An arginine on one of the target's helices stands out at this site, held by acidic side chains from separate heavy-chain loops of the starting antibody Fv. The target is a bacterial YozE SAM-like domain-containing protein, possibly just one domain of it. All structures and binding outcomes here are computed, not measured.

Target sequence: MNFYEWMIGKYYGKDTPRGDLAGDMKHEEEGFPKDGDRQRILDYLDGMFACDECIALFKRCWRDYEKAVPDEGK

Starting Fv: VH: EVQLVESGGGLVQPGGSLRLSCAASGFSLSYYDTHWVRQAPGKGLEWVAYINSDGDDTSYADSVKGRFTISADTSKNTAYLQMNSLRAEDTAVYYCARENDLSIEEPTIEYWGQGTLVTVSS VL: DIQMTQSPSSLSASVGDRVTITCRASQSVSSDVAWYQQKPGKAPKLLIYSASKLQSGVPSRFSGSRSGTDFTLTISSLQPEDFATYYCQQDRSTPLTFGQGTKVEIK

Predicted complex (target, then binder):
Amino acid sequence: MNFYEWMIGKYYGKDTPRGDLAGDMKHEEEGFPKDGDRQRILDYLDGMFACDECIALFKRCWRDYEKAVPDEGK
Amino acid sequence: EVQLVESGGGLVQPGGSLRLSCAASGFSLSYYDTHWVRQAPGKGLEWVAYINSDGDDTSYADSVKGRFTISADTSKNTAYLQMNSLRAEDTAVYYCARENDLSIEEPTIEYWGQGTLVTVSS
Amino acid sequence: DIQMTQSPSSLSASVGDRVTITCRASQSVSSDVAWYQQKPGKAPKLLIYSASKLQSGVPSRFSGSRSGTDFTLTISSLQPEDFATYYCQQDRSTPLTFGQGTKVEIK
Repeated sequence: MNFYEWMIGKYYGKDTPRGDLAGDMKHEEEGFPKDGDRQRILDYLDGMFACDECIALFKRCWRDYEKAVPDEGK
Repeated sequence: EVQLVESGGGLVQPGGSLRLSCAASGFSLSYYDTHWVRQAPGKGLEWVAYINSDGDDTSYADSVKGRFTISADTSKNTAYLQMNSLRAEDTAVYYCARENDLSIEEPTIEYWGQGTLVTVSS
Repeated sequence: DIQMTQSPSSLSASVGDRVTITCRASQSVSSDVAWYQQKPGKAPKLLIYSASKLQSGVPSRFSGSRSGTDFTLTISSLQPEDFATYYCQQDRSTPLTFGQGTKVEIK
């Protein structure tokens, strides 16, 4: 299970910042680097001018993902 | 400047209830995970509870499960610890704490409040 | 639950001494161990994270290391301001757990 699938399954549709991130990811589905590692996704978010708090939120979501799916967390 | 200010401590009888507040400033609770850690007088540190930034994942120490509830109100940038069925062994200074920036690979508690004292005594 | 067994419970040392405090985890925690300093009446202060990484603003005389499930905090040259209680903590899994603490007294 990659980060995209995990994030969508857990947070998509929630009215929270994590839900908003999942919603943005799903809205950008074709452009989002679904199979990307942590750095690839960070570069993508930087290229989209994500705010500092959005970047910090992604980093925490990624850490939660790695703890939940350690063999695929790259 | 990151700050956490606990309030709501005091003297309460066994079996009573108390609600602690943790007012956050300099950051948004919507982006960071929050912990409660307590310290009985003259004793060591004991982790009590955790809530993630989304409010959808909580964990509790076995000693408080079923009696304590952690929550957050992001509109007030404040976390709470509802303590029910209080016992003498719950007497402690209660610290609110925030995890470090995610640029640090390991989640680690970095920021602490000054604590609020809860005394459970007849 | 992961238990953190910290030793010694207390020690006395002179200024300039090398001080070593150890923690053993009851199971693997990878490098997910932090060390805290606490002075009387104050909140804990983070010294070391990820077993060996020095927190910003912490003097370089503090260091941490890992060997398997054994973790060590070292103060290379004890200073008067290092009088405090020290705690290890695992942050690999909930419930998060602290060692019992080591009180360092300066002669």

Binder residues carry H: for the heavy chain or L: for the light, and target residues have no prefix. Numbering runs sequentially along each chain, not by an antibody scheme.

That arginine is R63. H:D33 in CDR-H1 forms salt bridges with it and R18, and H:E99 in CDR-H3 with it and R60. H:P107 rests against R63, H:L102 lies on A56 and R60, and CDR-H2 meets Y11, K14, T16 and R18. Each design is built on the incumbent, the best so far, beginning with this Fv.

The way I read the prediction, H:P107Y/L:D91F is a non-event for binding. The tyrosine in CDR-H3 leans on R63 as the proline does, and L:F91 in CDR-L3 only grazes K67, where the aspartate has no lasting contact. The larger rings seem to find little new surface, and the starting Fv stays.

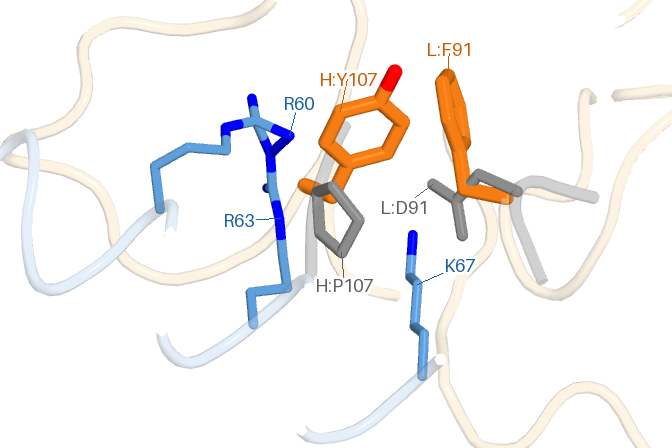
H:P107Y/L:D91F near R60, R63 and K67, with old side chains in gray, new ones in orange and target residues in blue. These views use one predicted model apiece and draw its polar contacts as dashes; the description keeps to bonds found in a majority of the models.

The H:S30N/H:P107L design is predicted to bind about as tightly as the incumbent. Position H:30 skims P17 with either side chain. H:L107 spreads from R63 onto K59 and R60, but H:L102 comes off R60, so packing may simply be traded between neighbors. Neither swap is kept.

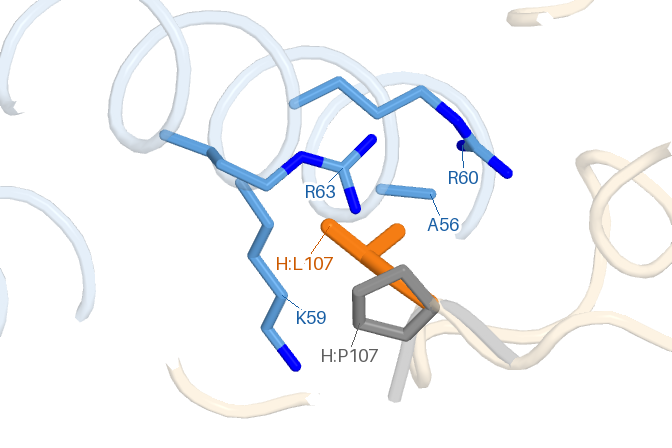
H:P107L with A56, K59, R60 and R63, the old binder overlaid on the new pose.

Modeling suggests that with H:D33Q the binder retains its affinity. The salt bridges to R18 and R63 give way to a hydrogen bond with D64, and H:S53 loses its bond to R18. New contacts may compensate: H:D57 with K10, the H:D101 backbone with R60, and H:E105 with R38. A charge at H:33 looks dispensable in this setting, though the swap is not adopted.

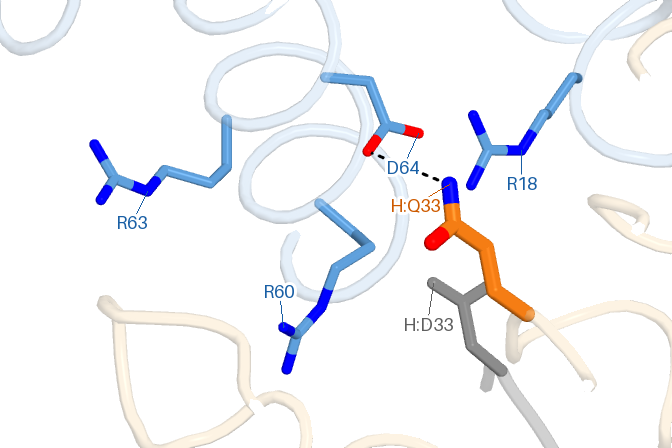
H:D33Q with R18, R60, R63 and D64.

The H:E105T/L:R92Y design is expected to show stronger binding, and becomes the incumbent. H:E105 has no settled partner, whereas H:T105 fits against D52 and I55. A small neutral side chain plausibly suits this acidic and aliphatic patch better than a carboxylate. H:P107 also moves from R63 to K59. Neither residue at L:92 holds a contact, but removing an arginine could help against so basic a site, so the credit cannot be assigned.

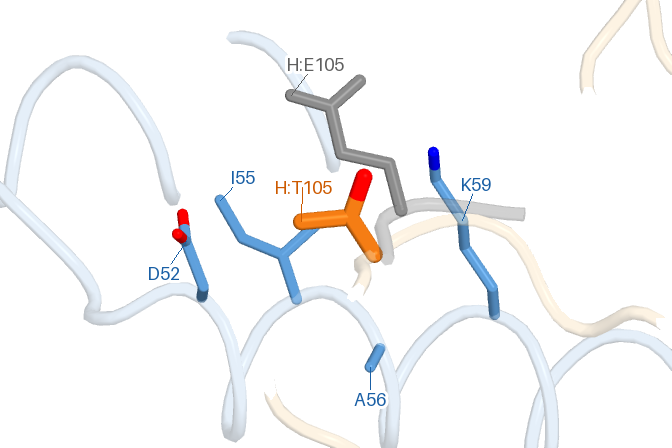
H:E105T with D52, I55, A56 and K59, the old binder overlaid on the new pose.

In predicted binding, H:D33N/H:Y50F makes the binder far inferior to the incumbent, and is dropped. The swaps remove the charge that pairs with R18 and R63, along with the hydroxyl through which H:Y50, lying against R63 and D64, bonds to D64. No reliable pose emerges, so the new contacts are unknown.

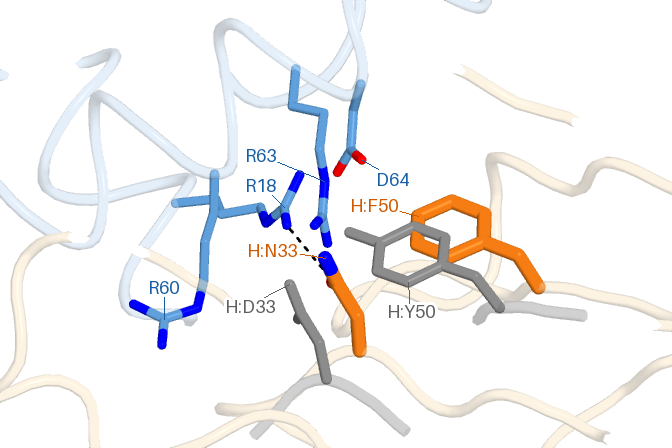
H:D33N/H:Y50F with R18, R60, R63 and D64.

When H:D33E/H:Y50F is introduced into the incumbent, computed binding declines, and again the pose is too uncertain to read. Glutamate keeps the negative charge, perhaps explaining the smaller loss than with asparagine. Since glutamine is tolerated at H:33 in the starting Fv, suspicion falls on the missing H:Y50 hydroxyl, although that swap is never tested alone. Both original residues stay.

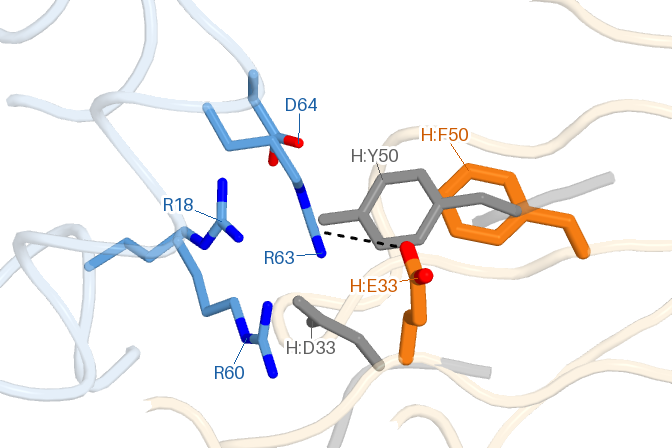
H:D33E/H:Y50F with R18, R60, R63 and D64.

As I see it, H:T105R is a large gain for predicted binding, and it is carried forward. The arginine keeps the packing against D52 and I55 and adds salt bridges to D46 and D52, despite coming near the positive K59. Elsewhere L:D32 pairs with R38 and H:D57 bonds to Y11, while H:N52 lets go of Y11 and D64. Matching the acidic patch is a tempting explanation, but these accompanying shifts leave the cause open.

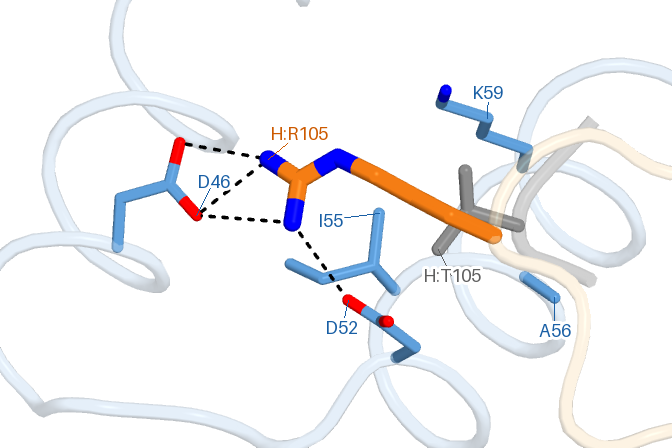
H:T105R with D46, D52, I55, A56 and K59.

The H:N52S/L:D32V design is modeled as binding far less tightly than the incumbent, and is set aside. H:N52 only brushes R18, and the serine does little more at Y11 and R18. In CDR-L1, valine forfeits the salt bridge to R38 and finds no replacement, while H:P107 slips off A56 and K59. The lost acid is a plausible cause, though the pair does not isolate it.

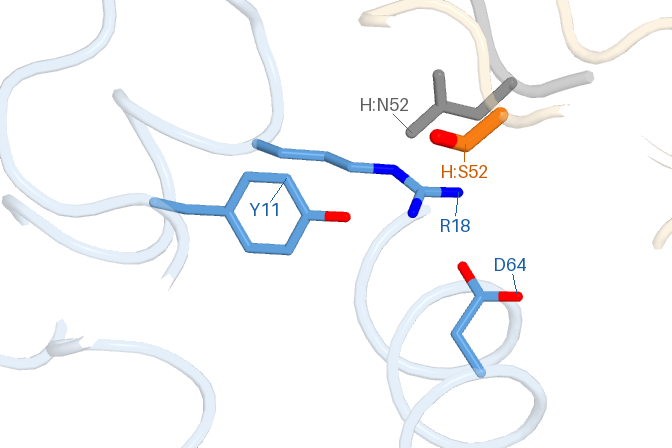
H:N52S with Y11, R18 and D64.

Modeling suggests that L:S30E/L:S93E leaves affinity about where it is. L:E30 turns a glancing contact with R38 into a salt bridge, but L:E93 puts a negative charge beside E66, where the serine packs. L:Y92 also loses the contacts it has by now made with R38 and E66. Gains and costs may cancel, and the incumbent stands.

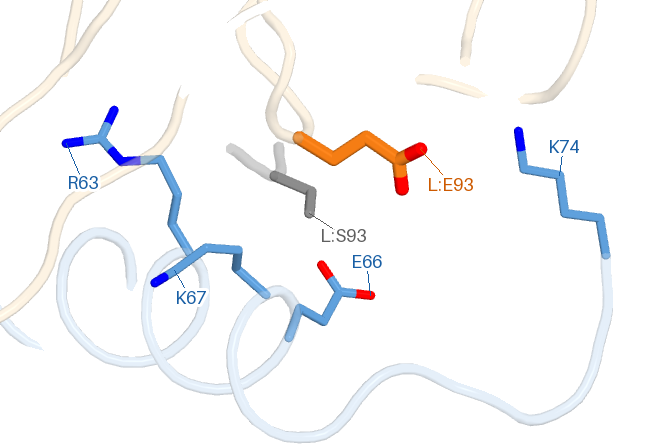
L:S93E with R63, E66, K67 and K74.

The H:R105P design is expected to bind on par with the incumbent. Proline still sits against D52 and I55 but cannot form the salt bridges to D46 and D52, so those appear dispensable. H:Y50 regains R63 and H:N52 regains Y11 and D64, which may compensate. Yet the threonine design has these contacts too, so they do not explain why proline matches arginine while threonine falls well short. Arginine stays.

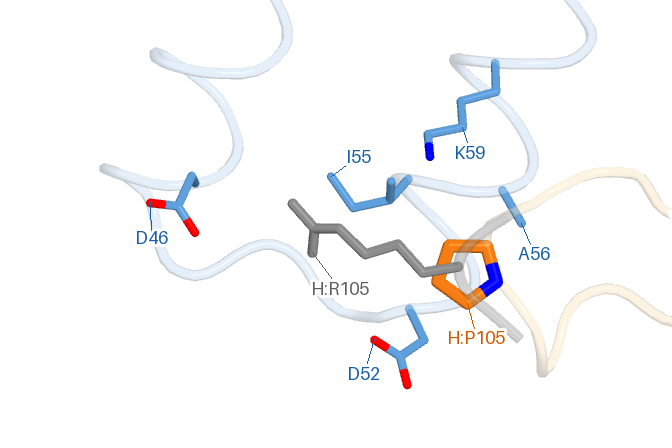
H:R105P with D46, D52, I55, A56 and K59.

In terms of modeled binding, H:R105W leaves the binder far inferior to the incumbent. The tryptophan abandons D46, D52 and I55 for R38, L42, F58, K59 and W62, and the binder changes position. CDR-H2 loses the bond from H:Y50 to D64 and the links from H:D57 to K10 and Y11. The bulky ring seems to find its own hydrophobic surface at the expense of the wider interface, and it is not kept.

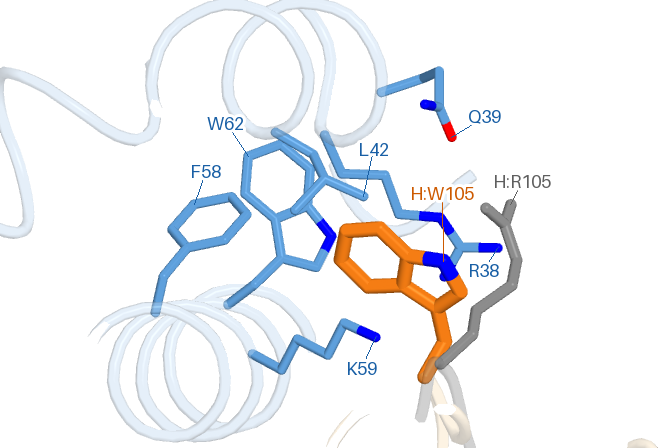
H:R105W with R38, L42, F58, K59 and W62, the old binder overlaid on the new pose.

When H:D57L/H:P107D enters the incumbent, predicted binding declines sharply. Leucine exchanges salt bridges to K10 and R18 and a hydrogen bond to Y11 for packing against D64, K67 and A68. H:D107 keeps R60 and pairs with R63, but gives up the proline's hold on A56 and K59. Lost polar contacts, a looser CDR-H3 or both could be responsible, and the pair is discarded.

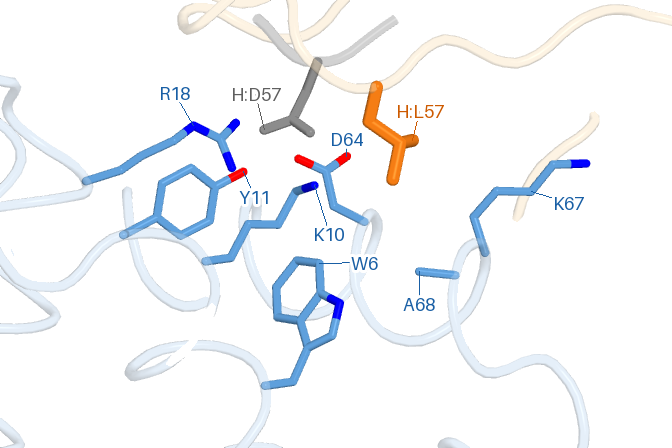
H:D57L with K10, Y11, R18, D64, K67 and A68.

My reading is that H:D54N/H:E106T is a gain for computed binding, and it becomes the incumbent. H:D54 rests only on T16, whereas the asparagine hydrogen-bonds to T16 and also lies against Y11 and R18. H:T106 bonds to K59, which the glutamate hardly reaches. H:Y50 returns to R63, though H:D56 loses its bridge to K14. Neither swap is isolated, but well-placed neutral groups can apparently outdo unpaired acids even on this basic surface.

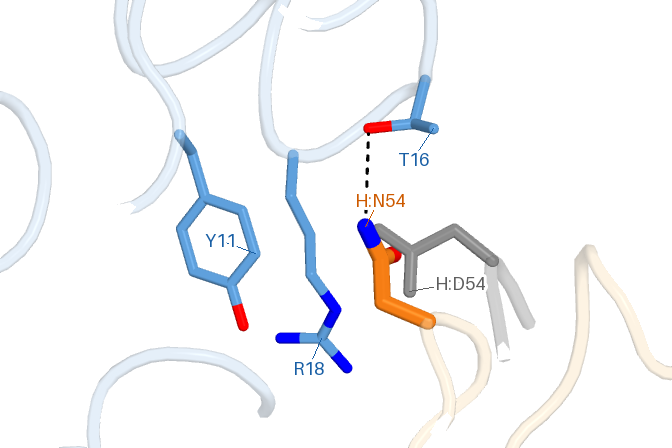
H:D54N with Y11, T16 and R18.

The H:P107W/L:Y92Q design is predicted to bind much less tightly than the incumbent, and goes no further. Tryptophan touches R63 in place of the proline's A56, K59 and R60, and glutamine loses the tyrosine's contact with R38. The binder shifts, separating H:D33 from R18 and H:Y50 from R63 and D64. Tyrosine and leucine at H:107 are tolerated in the starting Fv, so the cause may be tryptophan's greater bulk, the loop's altered seating or the light-chain swap.

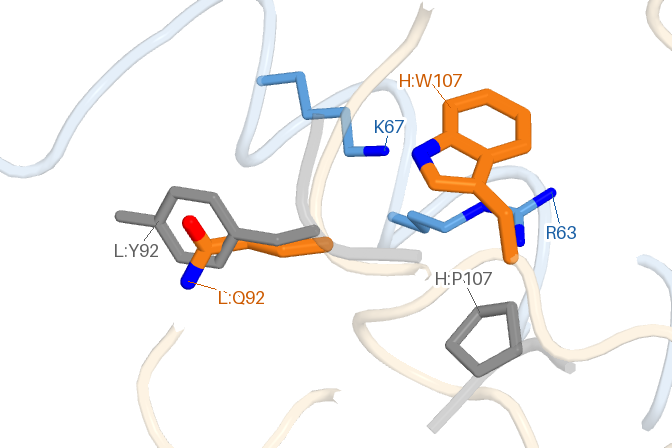
H:P107W/L:Y92Q with R63 and K67, the old binder overlaid on the new pose.

Modeling suggests that with H:D57S/L:D32E the binder gains affinity, and both swaps are kept. Serine gives up the salt bridge to K10 but stays against D64 without the aspartate's like charge. The longer L:E32 preserves the bridges to R38 and K59 and adds packing on K59, while H:N100 gains hydrogen bonding to R60. Relief of repulsion and better reach are both plausible contributors.

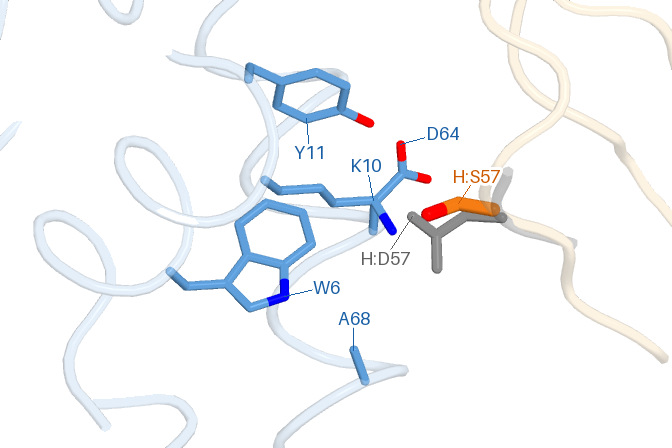
H:D57S with W6, K10, Y11, D64 and A68.

The L:Y92M design is expected to show binding on par with the incumbent. Methionine lies against R38 as tyrosine does, suggesting that this contact needs no aromatic ring. L:S93 picks up a hydrogen bond to E66, while H:Y50 loses its bond to R63 and H:L102 leaves A56. Tyrosine is retained.

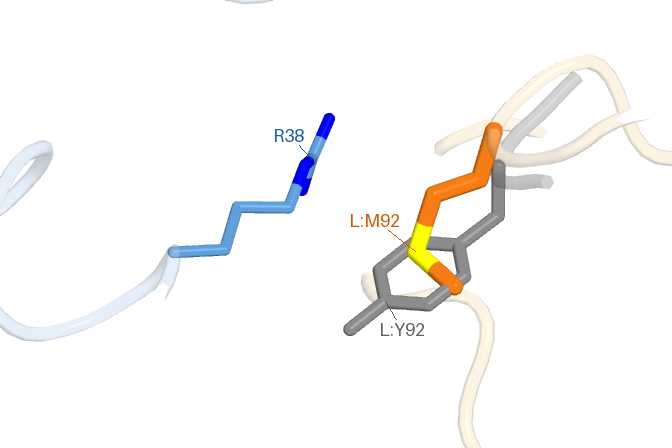
L:Y92M with R38.

The best design overall carries H:D54N/H:D57S/H:E105R/H:E106T/L:D32E/L:R92Y. It is predicted to bind far better than the starting Fv, with a confidently modeled interface.

Final Fv: VH: EVQLVESGGGLVQPGGSLRLSCAASGFSLSYYDTHWVRQAPGKGLEWVAYINSNGDSTSYADSVKGRFTISADTSKNTAYLQMNSLRAEDTAVYYCARENDLSIRTPTIEYWGQGTLVTVSS VL: DIQMTQSPSSLSASVGDRVTITCRASQSVSSEVAWYQQKPGKAPKLLIYSASKLQSGVPSRFSGSRSGTDFTLTISSLQPEDFATYYCQQDYSTPLTFGQGTKVEIK

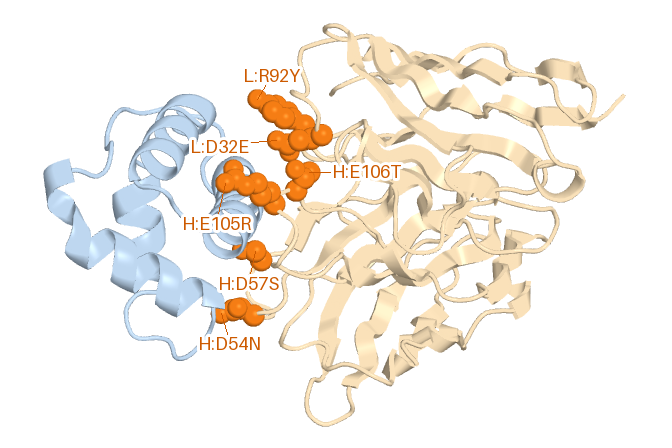
The final complex, with the target in pale blue, the binder in pale orange and side chains that differ from the start as orange spheres.

The predictions favor acids placed where they have basic partners: H:D33 at R18 and R63, H:E99 at R60 and R63, and L:E32 at R38 and K59. Of these, H:33 also accepts glutamine in the starting Fv, and H:E99 is never varied. Toward Y11, T16 and D64 they favor neutral polar side chains, namely tyrosine at H:50, asparagine at H:52 and H:54, and serine at H:57. Much of this rests on paired swaps, so individual preferences remain inferences.

In CDR-H3, the favored arrangement has arginine or proline at H:105 against D52 and I55, threonine at H:106 bonding to K59, and proline at H:107 on K59 and R60. The unchanged H:L102 supplies nonpolar packing around P17, A56 and L57, and either tyrosine or methionine at L:92 covers R38.

The clearest thing to avoid is tryptophan at H:105, which displaces the modeled pose. Paired swaps also argue against tryptophan or aspartate at H:107, phenylalanine at H:50, and hydrophobic replacements at H:57 or L:32. Basic as this site is, the predictions give no reason to add acids beside D52, D64 or E66.